# A minibinder against an Actinomycetota helix-turn-helix transcriptional regulator

Target sequence: MTENINKTADFFKALSDPTRIKILKLLLSGKNLCVGMIALQLNITQSAVSQQLKILKATGMVEGTKAGFNMHYRVKEDVFKKYGINISKIL

Starting binder, 86 residues: QKKEEKKEEAKEEFNIFKELFKAFVKFAKEFHDGNSKEHREVFKEFVKTFAEVFKNLAKRSKGPEEAREIRKELKELLKEMQRFAS

The site was a largely nonpolar stretch of the target running from Ile5 to Ile21, joined by Tyr83, Ile85, Ile90 and Leu91 near the C-terminus and bordered by Lys13, Lys22 and Lys25. The starting binder covered it with helix 1, helix 2 and the loop between them. Every structure and effect on binding described here was computed by a structure prediction model, and none was measured.

## The nonpolar centre and the connecting loop

Trial 1 combined Leu20→Ala, Glu38→Arg and Phe50→Asn, and ranked worse than the starting design. Binder Leu20 had rested against target Leu15 and Ile85, and Phe50 against Ser16, while Glu38 only grazed Thr2. The variant could not be placed reliably, though losing two large nonpolar side chains was a plausible cause.

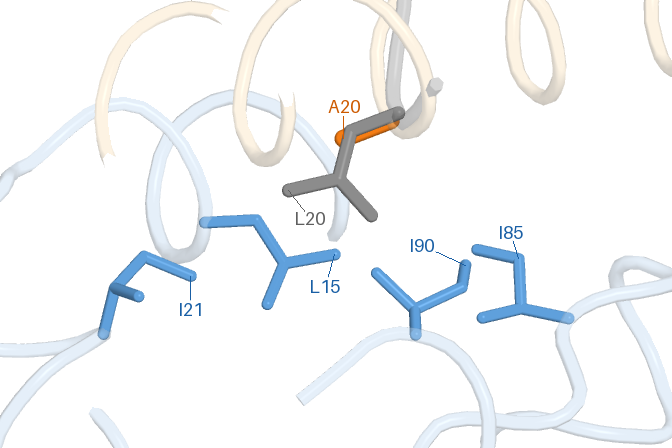
Leu20→Ala laid onto the earlier pose near target Leu15, Ile21, Ile85 and Ile90, with the old side chain gray, the new one orange and target residues blue. Only one of the repeated predictions is pictured each time, with dashes for its possible hydrogen bonds; the text goes by what most predictions agree on, which may be fewer bonds.

In trial 2, His32→Trp and Thr49→Ile left the ranking about the same. Binder His32 had no consistent partner, and Thr49 only brushed target Lys13 and Ser16. The variant's pose was uncertain, so what the larger side chains did remained unclear.

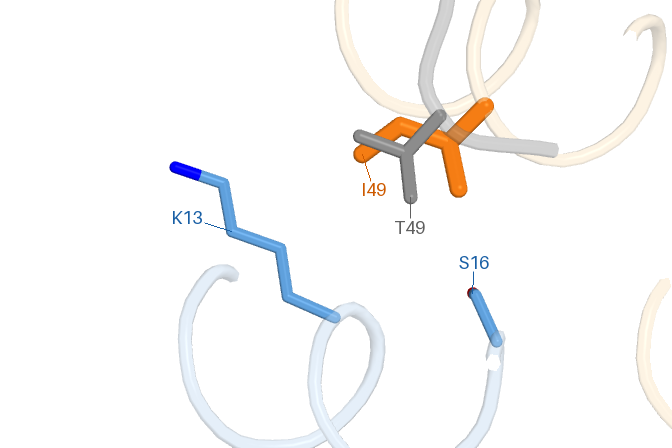
Thr49→Ile beside target Lys13 and Ser16.

Leu20→Gln and Ala23→Lys, in trial 3, made a design less likely to bind, by the model. Both original residues had touched target Ile85, and Leu20 also met Leu15. No dependable pose emerged, but an amide and a charge would be expected to suit this greasy patch poorly.

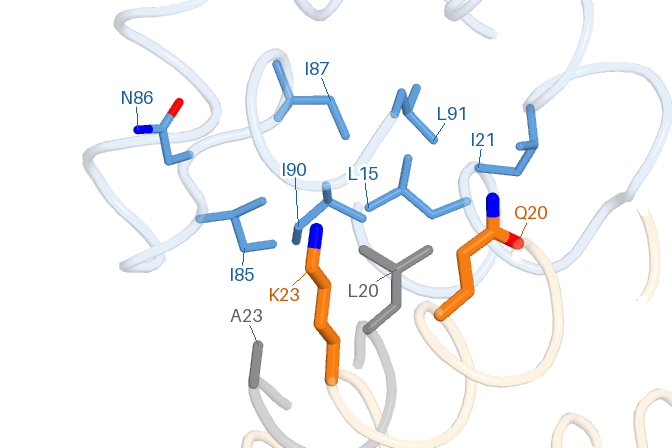
Leu20→Gln and Ala23→Lys laid onto the earlier pose, near target Leu15, Ile85 and Ile90.

Trial 4 introduced Leu20→Ile, Asn35→Leu and Thr49→Ser, and ranked better. In the binder's loop, Leu35 reached target Ile5, where asparagine had made no steady contact. Ile20 kept target Leu15 but gave up Ile85, and Ser49 remained a light touch on Lys13 and Ser16. Elsewhere, binder Phe43 gained Ile5 and Glu19 gained Ile90. Better burial of Ile5 may have helped, although no substitution was tested alone. All three were carried forward in the new running best.

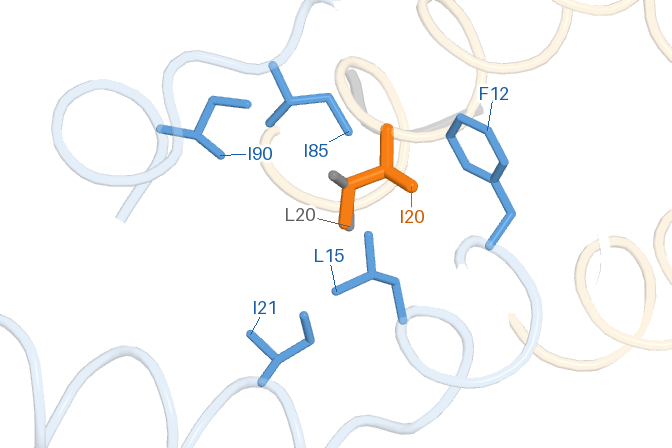
Leu20→Ile among target Phe12, Leu15, Ile21, Ile85 and Ile90.

With Glu13→Leu and Phe24→Leu, trial 5 was level with the running best by the score. Binder Leu13 settled against target Ile21, whereas the glutamate had only skimmed Pro18, and Leu24 still met Phe12. Binder Phe43, Phe46 and Phe50 lost contact with Ile5, Lys13 and Ser16, respectively. Gains and losses may have cancelled, and neither substitution was kept.

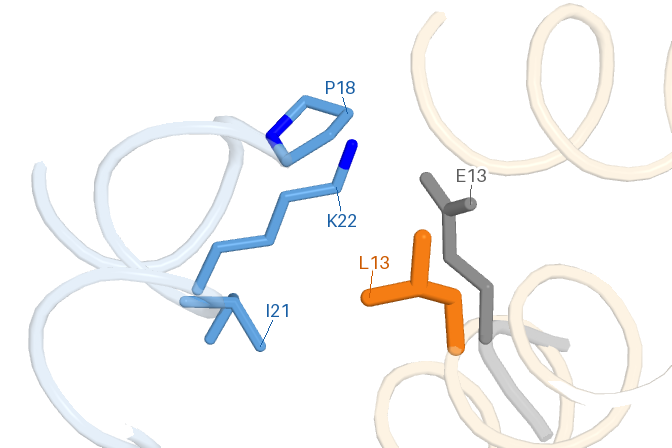
Glu13→Leu near target Pro18, Ile21 and Lys22.

## Helix 2 and the target's N-terminal helix

Trial 6, Val42→Lys with Lys55→Glu, was superior by the score. Binder Val42 had lain against target Ala9, while the lysine only brushed Asn6, and position 55 stayed clear of the target. These contacts did not explain the gain, though target Asp10 offered an opposite charge near the lysine. Both substitutions entered the running best.

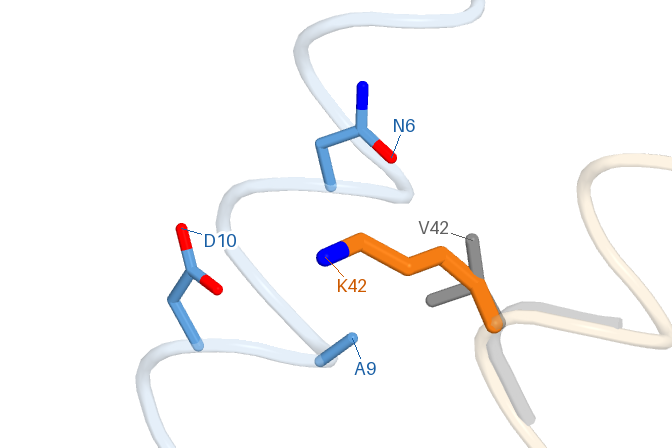
Val42→Lys beside target Asn6, Ala9 and Asp10.

Glu12→Tyr, Ile20→Trp and His39→Gln ranked far worse in trial 7. In the running best, binder Glu12 formed a salt bridge with target Lys25, Ile20 fitted against Phe12 and Leu15, and His39 touched Ile5 and hydrogen-bonded to Thr2. The model found no convincing pose for the variant. The missing charge pair and tryptophan's bulk were both possible causes.

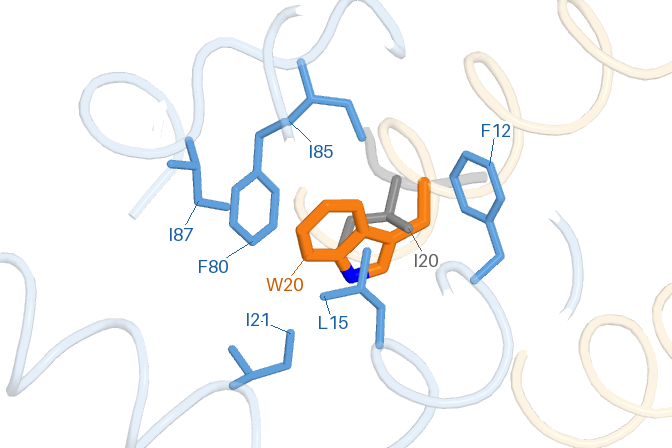
Ile20→Trp among target Phe12, Leu15, Ile21 and Ile85.

Trial 8 brought Gln1→Pro, His39→Glu and Phe46→Ala, and the design was far more likely to bind, by the model. Position 1 remained away from the interface. Binder Glu39 stayed against target Thr2 and Ile5 without histidine's hydrogen bond, and Ala46 kept Lys13 but let go of Phe12.

Around them, binder Lys42 closed onto target Asn6, Glu45 gained a salt bridge with Lys13, and Ser49 hydrogen-bonded to Ser16. Removing a bulky ring may have let helix 2 sit more snugly, but the credit could not be divided. All three substitutions were carried forward.

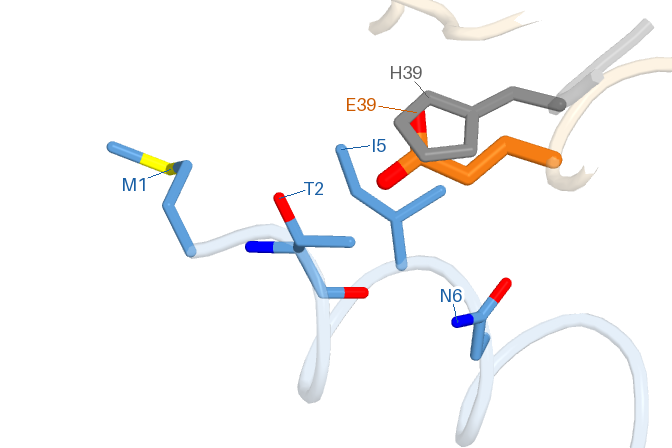
His39→Glu near target Met1, Thr2, Ile5 and Asn6.

## The aromatic contacts and the lysine border

In trial 9, Phe17→Leu and Phe24→Leu were far inferior by the score. Binder Phe17 had spanned target Ser16, Asp17, Pro18 and Ile21, of which leucine retained only Ile21. Leu24 still met Phe12. Binder Glu13 gained a salt bridge with Lys22 and Phe27 reached Phe12, while Phe31 lost Thr8. Leucine seemed too small to replace the broad ring at position 17.

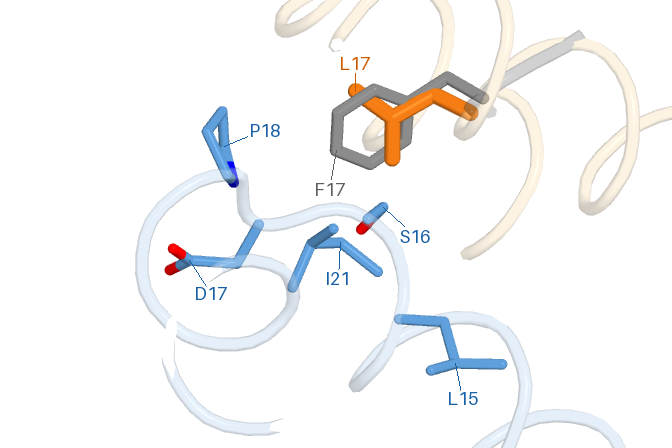
Phe17→Leu beside target Ser16, Asp17, Pro18 and Ile21.

Trial 10 joined Lys6→Arg and Glu12→Leu to Phe17→Leu, and ranked far worse. Binder Leu17 made only glancing contact with target Leu15, Ser16 and Ile21, and Leu12 could not keep the salt bridge with Lys25. Position 6 had no partner either way. Binder Val53 gained Pro18, and Phe31 lost Thr8. Two large drops sharing Phe17→Leu pointed to that ring, without isolating it.

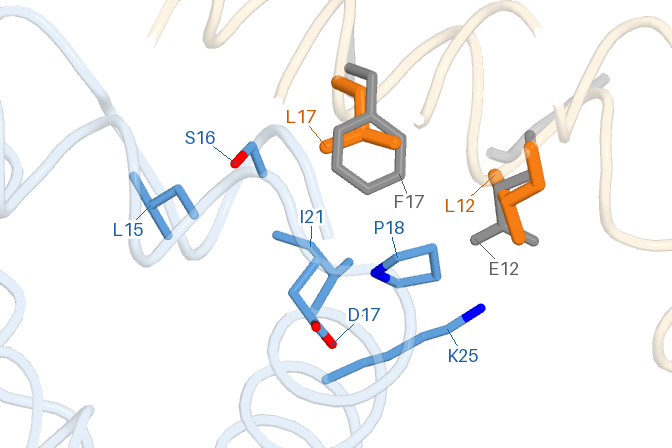
Phe17→Leu and Glu12→Leu near target Ser16, Pro18, Ile21 and Lys25.

Leu35→Phe and Glu45→Asp, in trial 11, made no clear difference to the ranking. Binder Phe35 covered target Ile5 as leucine had, and the shorter Asp45 still paired with Lys13. Each substitution preserved the chemistry of its contact, and the running best stood.

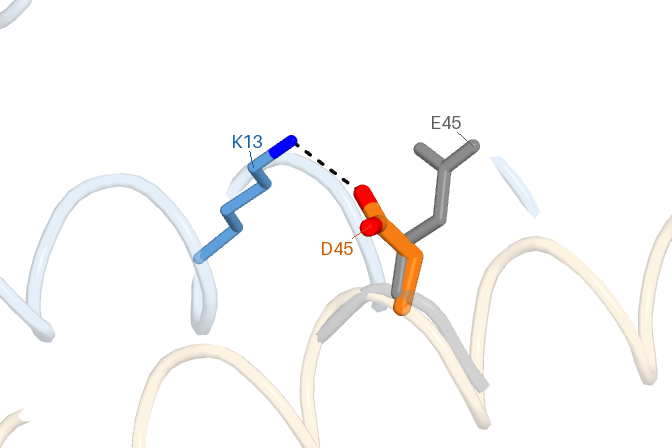
Glu45→Asp beside target Lys13.

Trial 12 carried Glu12→Tyr, Glu13→Lys and Phe24→Tyr, and was far less likely to bind, by the model. Binder Tyr12 traded the Lys25 salt bridge for a hydrogen bond to the backbone of target Leu91. Where Glu13 had grazed Pro18 and Lys22, the new lysine put a like charge next to Lys22. Tyr24 stayed on Phe12, and binder Phe31 lost Thr8. Stripping two acids from a positively charged border probably contributed.

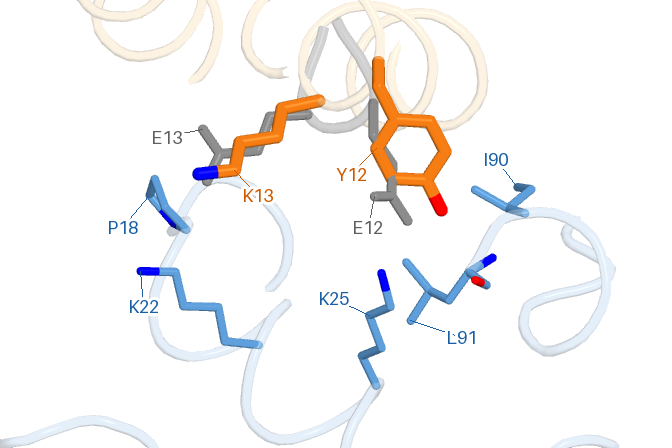
Glu12→Tyr and Glu13→Lys near target Lys22, Lys25 and Leu91.

## The Ser16 and Ile5 patches

Ala28→Leu with Val53→Gly ranked far worse in trial 13. Binder position 28 had no steady target contact before or after. Val53 had rested on target Ser16, whereas glycine only skimmed Ser16 and Pro18. Binder Ile20, Phe50 and Leu57 gained Ile21, Leu15 and Pro18, respectively, while Ala23 lost Phe12 and Phe31 lost Thr8. Glycine may have loosened helix 2, or the leucine may have disturbed the binder's own packing.

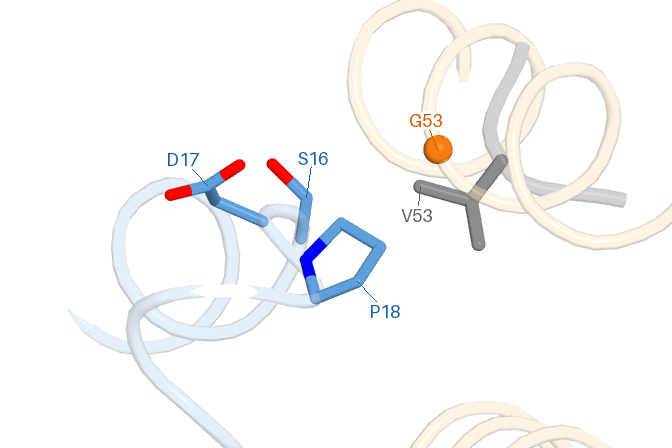
Val53→Gly near target Ser16, Asp17 and Pro18.

Trial 14, His32→Phe with Leu35→Phe, was inferior by the score. Binder Phe32, like histidine, stayed off the target, and Phe35 held Ile5. However, binder Phe31 lost Ile5 and Thr8, and Phe43 lost Ile5. Since Phe35 had been tolerated in trial 11, Phe32 or the two rings together may have rearranged the loop.

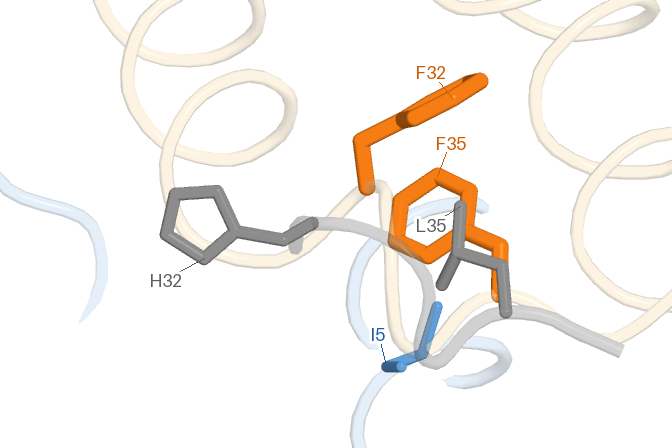
Leu35→Phe and His32→Phe with target Ile5.

## Helix 1 and the central patch

For trial 15, Glu12→Leu and Phe24→Leu gave a worse ranking. Binder Leu12 lost the salt bridge with target Lys25 and found no other partner, while Leu24 kept Phe12. Binder Phe50 gained Leu15, and Phe31 lost Thr8. The missing charge pair was the most visible cost, though the smaller residue at 24 could also have mattered.

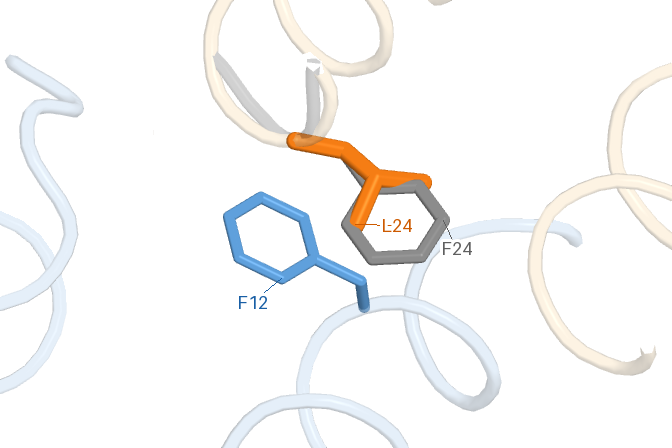
Phe24→Leu beside target Phe12.

Glu13→Leu, Ile16→Val and Phe24→Leu made trial 16 less likely to bind, by the model. Binder Leu13 lightly touched target Pro18, Ile21 and Lys22, much as glutamate had touched Pro18 and Lys22. Val16 kept Ile90 and Leu91 and added Ile21, Leu24 stayed on Phe12, and Ile20 gained Ile90. Binder Ser49, however, lost its hydrogen bond to Ser16. The other two substitutions had been neutral together in trial 5, which cast suspicion on Val16, but that was in an earlier design.

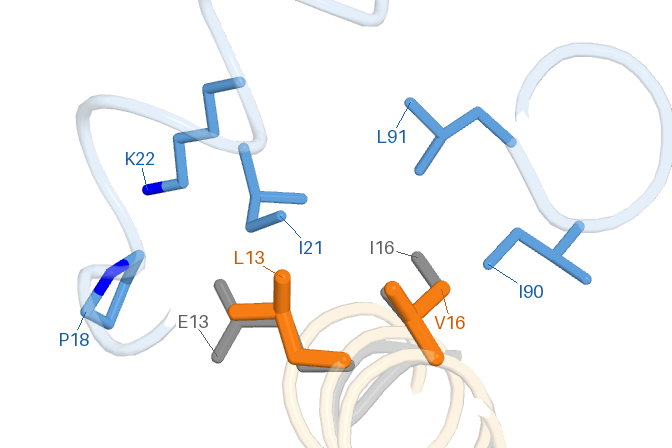
Ile16→Val and Glu13→Leu near target Pro18, Ile21, Lys22, Ile90 and Leu91.

Trial 17 tested Ile20→Gln, Glu39→Gln and Glu45→Leu, and was far inferior by the score. Binder Ile20 had met target Phe12 and Leu15, Glu39 had met Thr2 and Ile5, and Glu45 had paired with Lys13. The variant's placement was unreliable. It put a polar group at a nonpolar contact and removed the acid from a salt bridge, and either could have hurt.

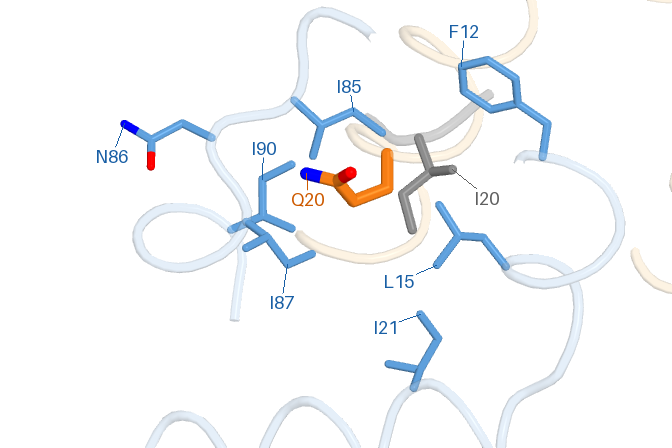
Ile20→Gln laid onto the earlier pose, near target Phe12, Leu15, Ile21 and Ile85.

In trial 18, Ile20→Trp, Phe31→Asn and Phe50→Leu ranked far worse. Binder Trp20 spread over target Leu15, Ile21, Ile85, Ile87 and Ile90 but left Phe12. Asn31 kept Ile5 and lost Thr8, Leu50 kept Ser16 and lost Phe12, and Ser49's hydrogen bond to Ser16 disappeared. Tryptophan's wider reach evidently did not offset the losses, and its bulk may have shifted the fit.

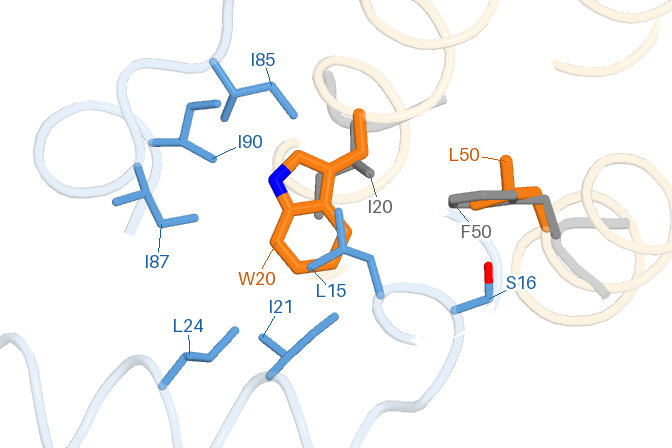
Ile20→Trp and Phe50→Leu near target Leu15, Ser16, Ile21, Ile85 and Ile90.

## The whole interface

The overall best design came from trial 8. It ranked far better than the start and had a confidently predicted interface. It carried Gln1→Pro, Leu20→Ile, Asn35→Leu, His39→Glu, Val42→Lys, Phe46→Ala, Thr49→Ser and Lys55→Glu.

Final binder: PKKEEKKEEAKEEFNIFKEIFKAFVKFAKEFHDGLSKEEREKFKEAVKSFAEVFENLAKRSKGPEEAREIRKELKELLKEMQRFAS

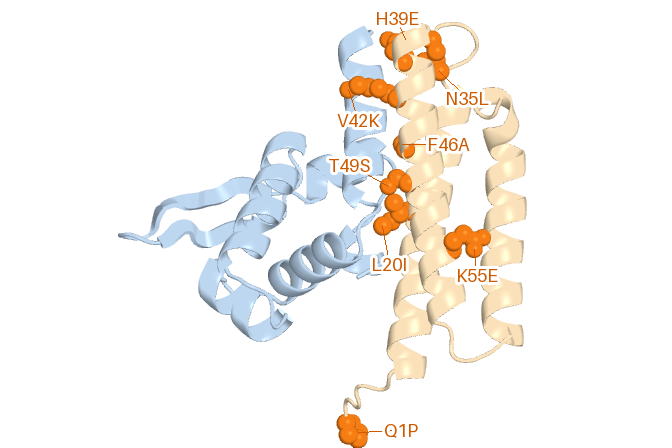
The final complex, with the target pale blue, the binder pale orange and side chains that differ from the start as orange spheres.

The predictions favored a nonpolar centre with well-matched side chain sizes, though every trial mixed substitutions, so single-position preferences are inferences. Binder Phe17 covered target Ser16 to Pro18 and Ile21, and a medium aliphatic residue at 20 met Leu15. Ala23, Phe24 and Phe50 joined Ile20 around target Phe12. Ile16 covered Ile90 and Leu91, Phe27 met Thr8 and Tyr83, and Phe31, Phe43 and a leucine or phenylalanine at 35 enclosed Ile5.

At the edges, the model favored complementary charges: binder Glu12 for target Lys25, either acid at 45 for Lys13, and Lys42, which paired with Asp10 in the final design. Along helix 2, the favored design had Glu39 against Thr2 and Ile5, a small Ala46 by Lys13, and Ser49 and Val53 against Ser16.

The predictions argued against shrinking Phe17, placing alanine, glutamine or tryptophan at 20, removing the acid at 12, or setting a lysine beside target Lys22. Glycine at 53 and added bulk at 28 or in the loop were also suspect, and extra contacts alone did not guarantee a better ranking.